# Tuning an antibody against a glutaredoxin

Target, glutaredoxin from Candidatus Nanohaloarchaea: MTEAEILTTPTCPHCTKLKEWMDQNGYDYTEVDPEEDTERAVELMRKSGERGVPQTFVGDEFVLGFRPDMVQELMEQSATADVKHR

Starting antibody Fv, heavy and light variable domains: VH: QVQLVESGGGLVQPGRSLRLSCAASGFTISEFGMHWVRQVPGKGLEWVSGILKSDRQTVYADFVKGRFTIARDNAKNSLFLQMNSLRAEDTALYYCAKLGLFDPSDDRDRPVWGQGTTVTVSS VL: AIQMTQSPSSLSASVGDRVTITCRTSQTVLRLLNWYQQKPGKAPKLLIYDASNLESGVPSRFSGSGYGTDFTLTISSLQPEDFATYFCQQEYDEYRAFGQGTKVEIK

The predicted pose of the binder on its target:
Amino acid sequence: MTEAEILTTPTCPHCTKLKEWMDQNGYDYTEVDPEEDTERAVELMRKSGERGVPQTFVGDEFVLGFRPDMVQELMEQSATADVKHR
Amino acid sequence: QVQLVESGGGLVQPGRSLRLSCAASGFTISEFGMHWVRQVPGKGLEWVSGILKSDRQTVYADFVKGRFTIARDNAKNSLFLQMNSLRAEDTALYYCAKLGLFDPSDDRDRPVWGQGTTVTVSS
Amino acid sequence: AIQMTQSPSSLSASVGDRVTITCRTSQTVLRLLNWYQQKPGKAPKLLIYDASNLESGVPSRFSGSGYGTDFTLTISSLQPEDFATYFCQQEYDEYRAFGQGTKVEIK
Repeated sequence: MTEAEILTTPTCPHCTKLKEWMDQNGYDYTEVDPEEDTERAVELMRKSGERGVPQTFVGDEFVLGFRPDMVQELMEQSATADVKHR
Repeated sequence: QVQLVESGGGLVQPGRSLRLSCAASGFTISEFGMHWVRQVPGKGLEWVSGILKSDRQTVYADFVKGRFTIARDNAKNSLFLQMNSLRAEDTALYYCAKLGLFDPSDDRDRPVWGQGTTVTVSS
Repeated sequence: AIQMTQSPSSLSASVGDRVTITCRTSQTVLRLLNWYQQKPGKAPKLLIYDASNLESGVPSRFSGSGYGTDFTLTISSLQPEDFATYFCQQEYDEYRAFGQGTKVEIK
């Protein structure tokens, strides 16, 4: 089961679009809001080197912005890797 | 000691190509997002393109999409901008820049700009 | 793309005047709005980051404020060396847009 972490804020239009798209495709994710979990948000931002939202993290990979094509590629690649290690 | 030095500008005819280079010293460019920003003389700053830390994600302003390609060579600690199908409106001073601002206590997380290299597209 | 609109486009002021420059964005950028100063023939220099934080080495007469879509750069007492063009720049998304600039001229 592949789970992403996404950096989001409540007022971010592209964050809303990302969550709606992920829900429609059945992708699991945990939200990280910099104002609610600052420590984890900083850790994620250090991985990407970016402070903007949304950001999607899958394993050691990340995507900045609303890029469903890139997010889908990461989610599907991670799911394939999990099956192989079973 | 942290420095960016652009090169490769010059006079070219419309429709031709040019490749800009940017050599970094004092920091490792693979650890940061890197950007090209241009400025038409007497006008404002215009962001052109960026490449994110992982090299997987490149971003382009609409006015250059499909014509310009950003890349970096981590072994040479250098950033590049391949500019194809050049137009008169691409005439500008082109800056290489590290724009990210993450940790104010870490000098490596502060913006760094080069001196710029001039591109003139004219018949 | 996030549109960045500065006001005014240019202004003239006397030494000692209080100068205010505004930047409006077409959508929220939270506090991720920076201000740069650029003098002729020089690369831009960061003044203010994240709306209100003064960059090291920048005189305290510079200050910034705002959140969301409306931002202000203030110079409390204009000095002759403050003749320059000022740009806002957002860091909210991957596109890093700049405002069109505000030219400040000393009378």

Residues are numbered sequentially along each chain, not by an antibody scheme. Antibody residues are marked heavy or light, and the rest belong to the target. Every structure and binding effect here is a computed prediction, not a laboratory measurement.

The site centers on a loop containing Glu50, Arg51 and Val53. Nearby are a helix bearing Met45 and Arg46, and a strand bearing Glu61, Phe62 and Leu64. At the start, the heavy chain covers the helix and strand, and both chains meet the loop. Each round is compared with the working design, the best so far.

## Round 1

Does heavy Gly33Ala/light Leu32Ser make a better binder? No, predicted binding is about the same. Heavy Ala33 only grazes Glu50, as glycine does. Light Ser32 gives up leucine's packing against Arg51, so that contact seems dispensable here.

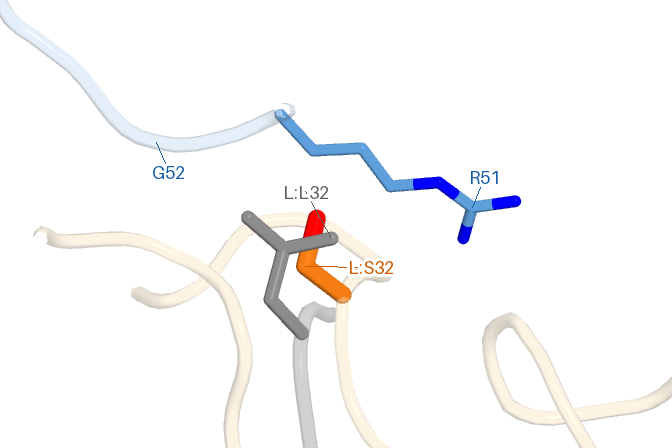
Light Leu32Ser near Arg51 and Gly52, with the old side chain gray, the new one orange and target residues blue. Only one of the repeated predictions is pictured each time, with dashes for its possible hydrogen bonds; a bond that most other predictions lack is treated as absent in the text.

## Round 2

If only gains are worth keeping, does heavy Phe102Tyr/light Asp50Ser qualify? It doesn't; predicted binding is flat. Heavy Tyr102 keeps phenylalanine's contact with Arg51 but leaves Val42, Met45 and Arg46. Light Ser50 trades a salt bridge to Arg51 for a hydrogen bond. The contacts don't explain why these losses cost so little.

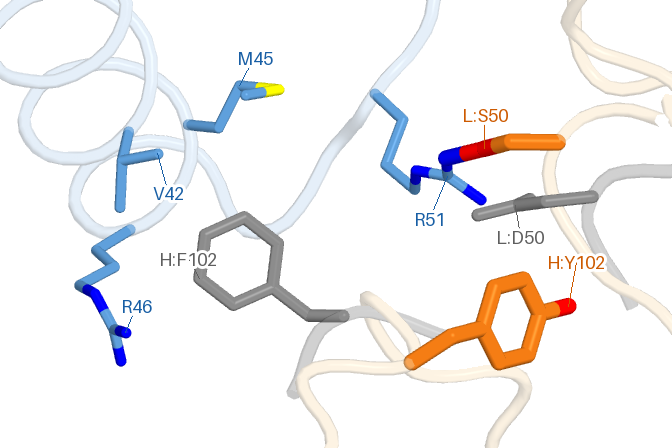
Heavy Phe102Tyr/light Asp50Ser with Val42, Met45, Arg46 and Arg51.

## Round 3

What does light Thr28Lys/Tyr92Trp do to affinity? It lowers it, in the prediction. Light residue 28 skims Thr11 either way, and light Trp92 retains tyrosine's packing and backbone hydrogen bond with Val53. The contacts leave the drop unexplained.

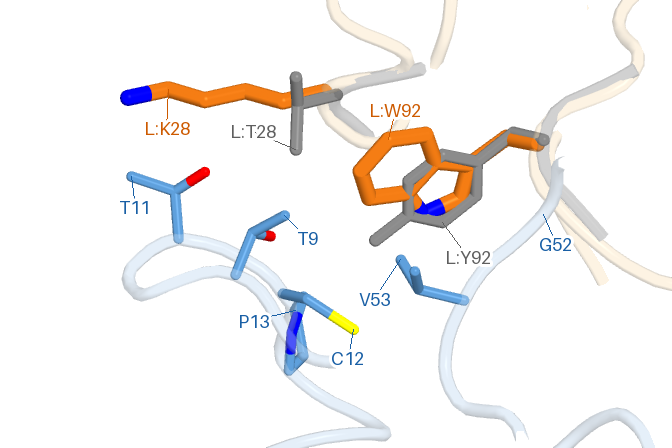
Light Thr28Lys/Tyr92Trp with Thr9, Thr11, Cys12 and Val53.

## Round 4

Which way, if any, does heavy Ser54Trp/Arg56Trp move binding? Steeply downward, by computation. Heavy Trp54 loses serine's contact with Phe62. Heavy Trp56 lies against Glu61 and Phe62, giving up arginine's salt bridge to Glu61 and its packing on Leu74. This strand may be a poor fit for two bulky rings.

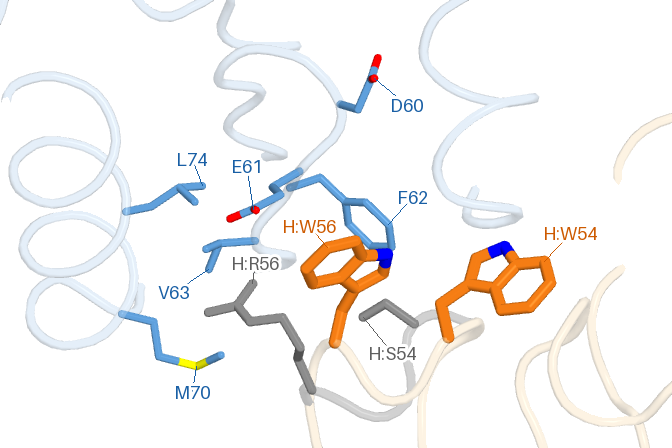
Heavy Ser54Trp/Arg56Trp with Glu61, Phe62 and Leu74.

## Round 5

Is heavy Gly33Ser/Leu52Arg harmful or helpful to the complex? It is predicted to be very harmful. Both new residues engage Glu50, serine by a hydrogen bond and arginine by a salt bridge. But heavy residue 52 leaves Phe62, heavy Arg56 loses Glu61, and heavy Gln57 stops packing on Leu64. A long, charged side chain probably disrupts this hydrophobic patch.

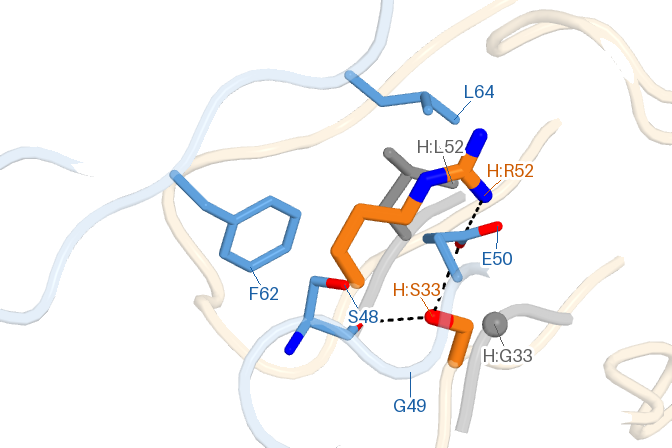
Heavy Gly33Ser/Leu52Arg with Glu50, Phe62 and Leu64.

## Round 6

Does heavy Lys53Tyr/light Tyr92Gln/light Glu94Met make a better binder? No, a far worse one is predicted, and it cannot be placed reliably on the target. In the working design, heavy Lys53 hydrogen-bonds to the backbone of Arg46 and Lys47, light Tyr92 holds Val53, and light Glu94 rests on Leu64. Any of these changes could be responsible.

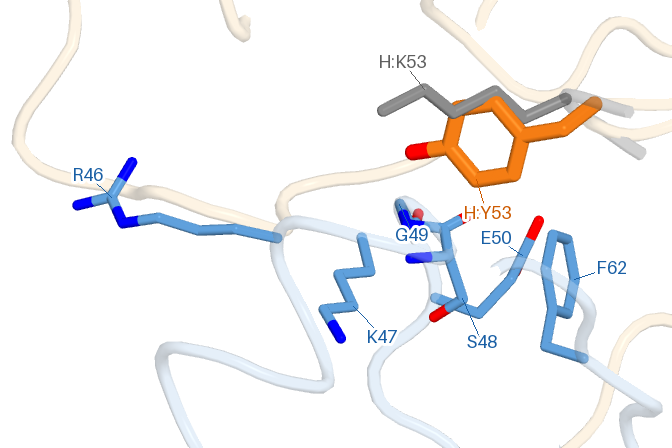
Heavy Lys53Tyr, laid onto the earlier design's pose, near Arg46, Lys47 and Ser48.

## Round 7

Does light Arg96Lys earn a place as an improvement? It doesn't; computed binding holds level. Lysine preserves the salt bridge to Glu50, suggesting that either positive side chain will serve.

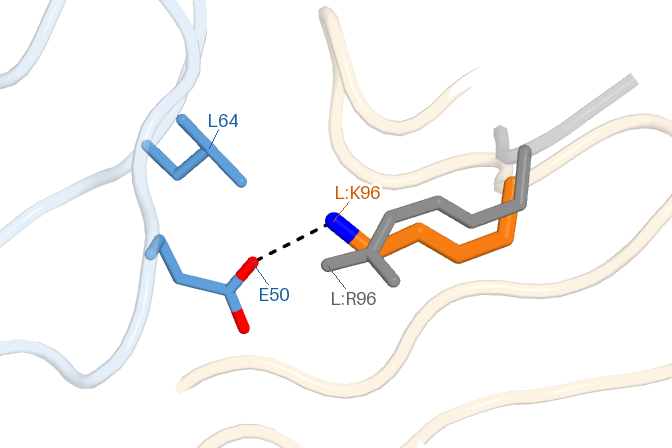
Light Arg96Lys with Glu50 and Leu64.

## Round 8

What does light Leu32Ile/Glu91Ser do to affinity? It raises predicted affinity, and both mutations enter the working design. Light Ile32 packs against Arg51 as leucine does, while light Ser91 surrenders a salt bridge to it. Heavy Leu101 also loses its hydrogen bond to Arg51.

Elsewhere, heavy Phe102 shifts from Val42 and Arg51 toward Gly49 and Glu50, and light Arg31 gains a salt bridge to Glu35. The benefit may come from this resettling.

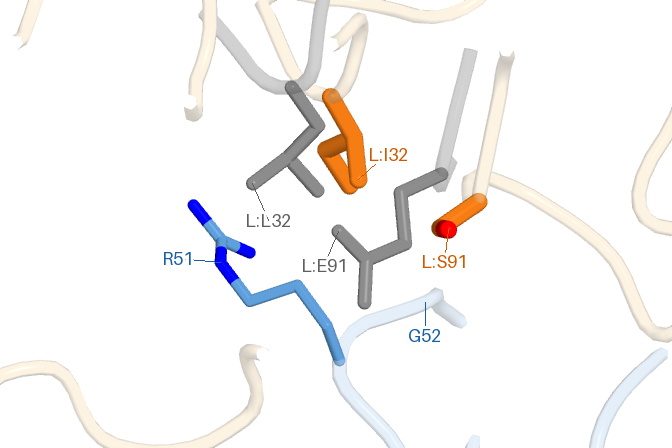
Light Leu32Ile/Glu91Ser with Arg51 and Gly52.

## Round 9

In which direction does heavy Leu52Val move binding? Upward, in the prediction, so it is carried forward. Valine touches Glu50, Phe62 and Leu64 just as leucine does. Heavy Leu101 regains its backbone hydrogen bond to Arg51, and light Leu30 and Tyr67 reach Glu35. A shorter hydrophobic side chain may let the antibody seat better.

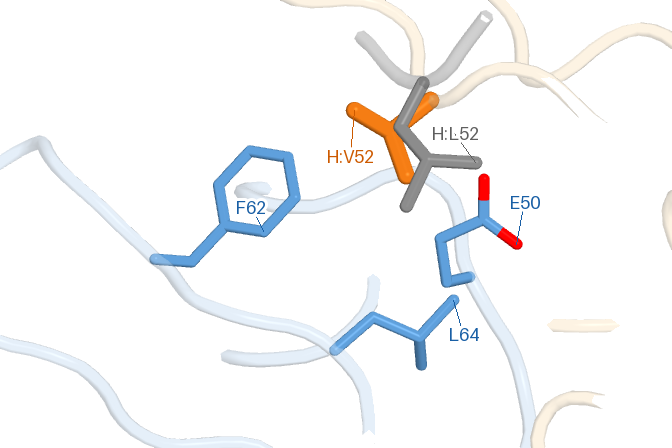
Heavy Leu52Val with Glu50, Phe62 and Leu64.

## Round 10

Is heavy Phe102Leu harmful or helpful? Harmful, as modelled. Leucine keeps Met45, Gly49 and Glu50 and adds Arg51, but loses Arg46, while light Ser91 slips off Arg51. In these surroundings, the smaller side chain may cover the helix less well.

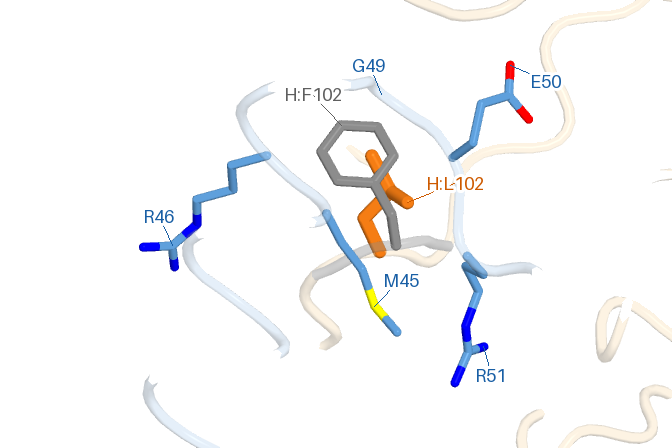
Heavy Phe102Leu with Met45, Arg46, Gly49, Glu50 and Arg51.

## Round 11

Does heavy Asp103Ser/light Asp93Glu make a better binder? No, the prediction is little different. Heavy Ser103 drops aspartate's salt bridge to Arg46, and light residue 93 still just brushes Gly52 and Val53. New packing by heavy Leu101 along Gly49, Glu50 and Arg51 may compensate.

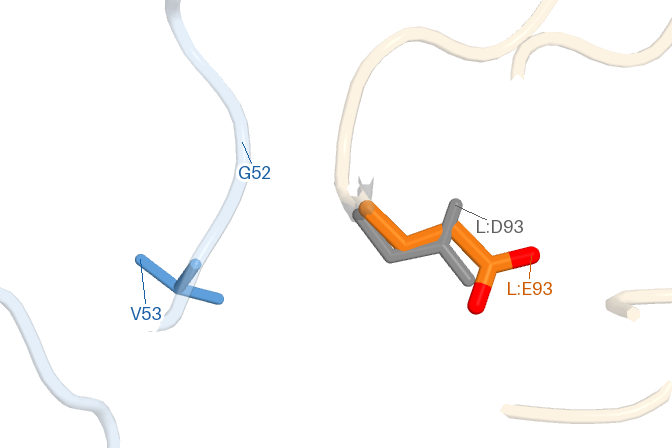
Light Asp93Glu with Gly52 and Val53.

## Round 12

If only gains count, does heavy Phe102Leu/light Leu30Ile/light Ile32Glu qualify? It qualifies; predicted binding goes up, and all three join the working design. Light Glu32 replaces packing on Arg51 with a salt bridge. Light Ile30 keeps Glu35 but leaves Thr9. Heavy Leu102 now retains Arg46 and hydrogen-bonds to Arg51 through its backbone.

Heavy Gly33, His35 and Lys53 gain hydrogen bonds to Gly49, Glu50 and Ser48 respectively, though salt bridges to Glu61 and Arg46 lapse. Heavy Phe102Leu hurts on its own, so the gain seems to depend on its light-chain partners.

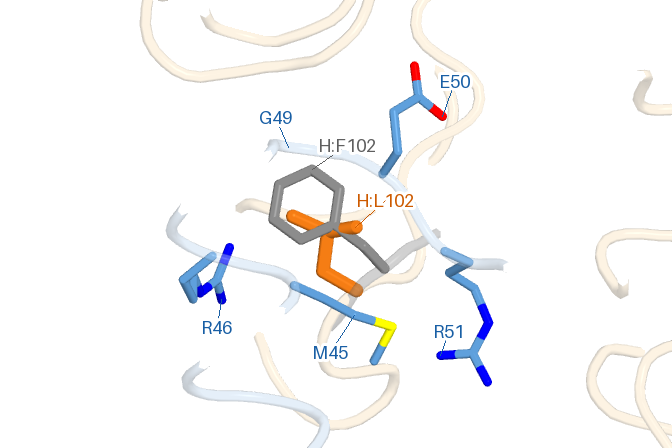
Heavy Phe102Leu with Met45, Arg46, Gly49, Glu50 and Arg51.

## Round 13

What does light Tyr92Lys/Arg96Tyr do to affinity? It is expected to lower it. Light Lys92 keeps the backbone bond to Val53 but loses tyrosine's packing there and its hydrogen bond to Thr9. Light Tyr96 offers Glu50 a hydrogen bond in place of a salt bridge and releases Arg51. Light Glu32 loses its salt bridge to Arg51 too, so a looser grip on the central loop is a plausible cause.

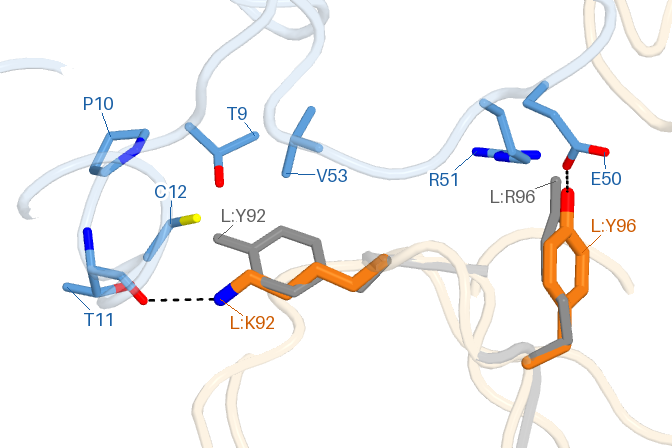
Light Tyr92Lys/Arg96Tyr with Thr9, Glu50, Arg51 and Val53.

## Round 14

Which way does heavy Asp103Asn/light Arg96Lys move binding? Neither way; the prediction stays put. Heavy Asn103 rests on Val42 as aspartate does. Light Lys96 maintains the Glu50 salt bridge and the hydrogen bond to Arg51's backbone.

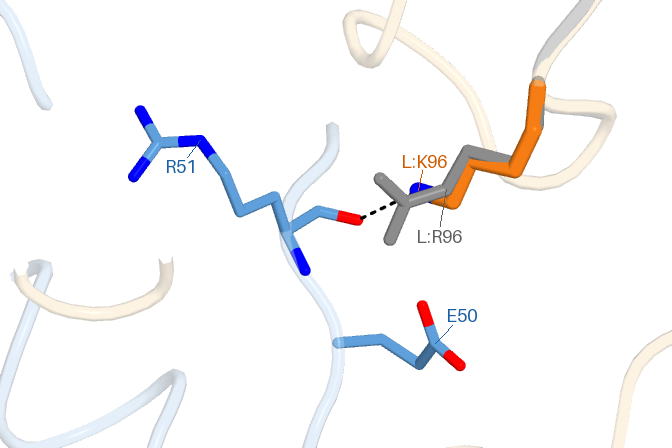
Light Arg96Lys with Glu50 and Arg51.

## Round 15

Is heavy Ile29Phe/light Arg96Lys harmful or helpful? It is predicted to help, and both mutations are kept. Light Lys96 again holds Glu50 and Arg51's backbone, while heavy residue 29 has no lasting target contact before or after. Heavy Lys53 gains packing on Lys47 and Gly49, and heavy Arg56 recovers its salt bridge to Glu61. Since light Arg96Lys is neutral in earlier rounds, heavy Phe29 may act indirectly by adjusting nearby loops.

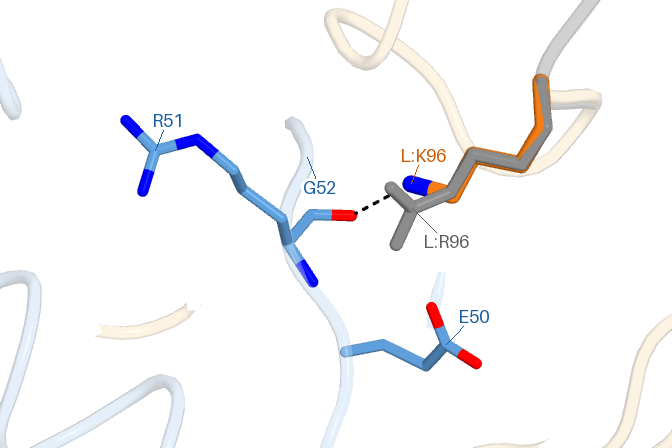
Light Arg96Lys with Glu50, Arg51 and Gly52.

## Round 16

Does heavy Gln57Glu/Pro104Asp make a better binder? No, it is computed to be much worse, with no dependable binding orientation. Heavy Gln57 normally hydrogen-bonds to Leu64's backbone and packs on Leu64 and Met70, while heavy Pro104 hardly reaches Arg51. Glutamate lacks glutamine's side-chain hydrogen-bond donor, and removing proline may loosen its loop. Either could matter.

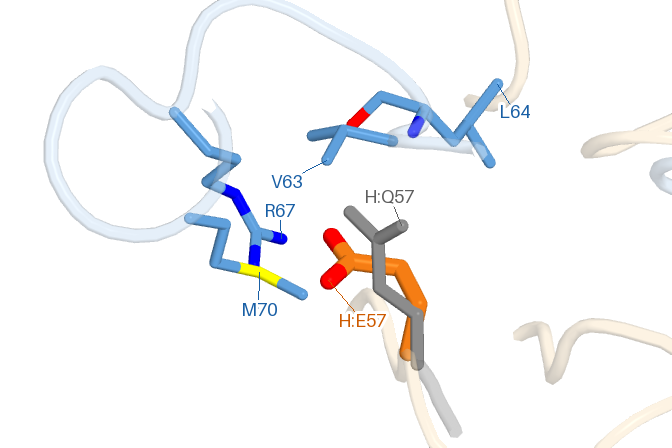
Heavy Gln57Glu, laid onto the earlier design's pose, near Leu64, Arg67 and Met70.

## Round 17

Does heavy Gly33Arg/heavy Asp103Gly/light Glu32Asp qualify as a gain? It doesn't; predicted binding falls sharply. Light Asp32 still pairs with Arg51, and heavy Gly103 leaves Val42. Heavy Arg33 reaches Glu50 and Leu64 but forfeits glycine's backbone bond to Gly49. Heavy His35 and Lys53 also lose their bonds to Glu50 and Ser48, hinting that arginine crowds this loop.

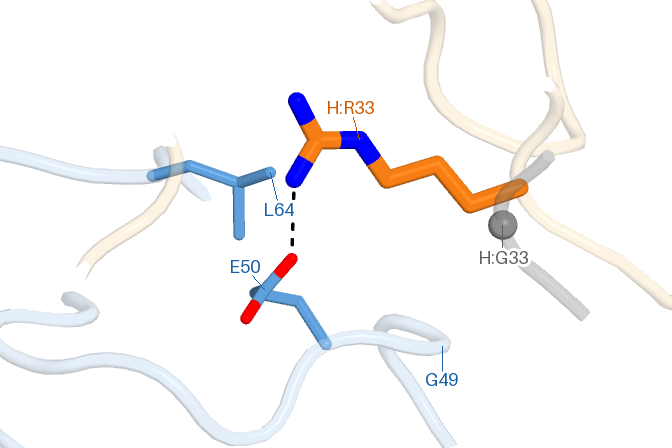
Heavy Gly33Arg with Gly49, Glu50 and Leu64.

## The resulting design

The best design comes from round 15. It carries heavy Ile29Phe/Leu52Val/Phe102Leu and light Leu30Ile/Leu32Glu/Glu91Ser/Arg96Lys. Its interface is modelled with confidence, and it is predicted to bind far better than the start.

Its sequence: VH: QVQLVESGGGLVQPGRSLRLSCAASGFTFSEFGMHWVRQVPGKGLEWVSGIVKSDRQTVYADFVKGRFTIARDNAKNSLFLQMNSLRAEDTALYYCAKLGLLDPSDDRDRPVWGQGTTVTVSS VL: AIQMTQSPSSLSASVGDRVTITCRTSQTVIRELNWYQQKPGKAPKLLIYDASNLESGVPSRFSGSGYGTDFTLTISSLQPEDFATYFCQQSYDEYKAFGQGTKVEIK

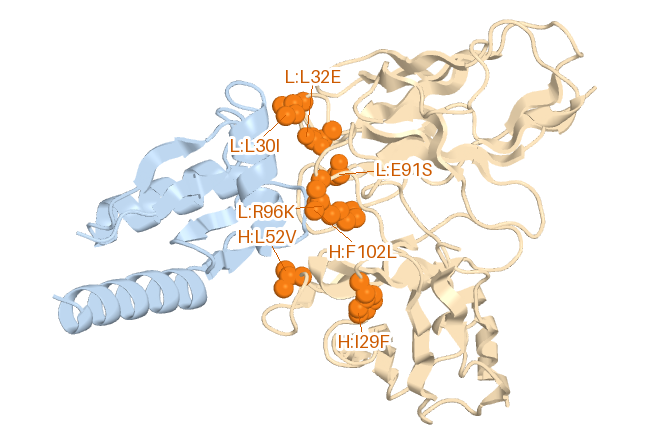
The final complex, with the target pale blue, the antibody pale orange and side chains that differ from the start as orange spheres.

## What this target wants

The predictions favor complementary charges at the central loop: lysine or arginine at light 96 for Glu50, and light Glu32 and Asp50 around Arg51. They also favor a small residue at heavy 33, where glycine bonds to the backbone of Gly49.

Around that loop, they favor compact, hydrophobic valine at heavy 52 against Phe62 and Leu64, and tyrosine at light 92 against Val53. Heavy 102 covers Met45 and Arg46 with phenylalanine or leucine, depending on its neighbors. Heavy Lys53, Arg56 and Gln57 and light Tyr92 are worth preserving, though each is only ever replaced alongside other mutations.

The predictions disfavor variants with arginine at heavy 33 or 52, paired tryptophans at heavy 54 and 56, or paired acids at heavy 57 and 104. An extra salt bridge is no guarantee of better predicted binding, especially when it displaces the packing and backbone bonds around it.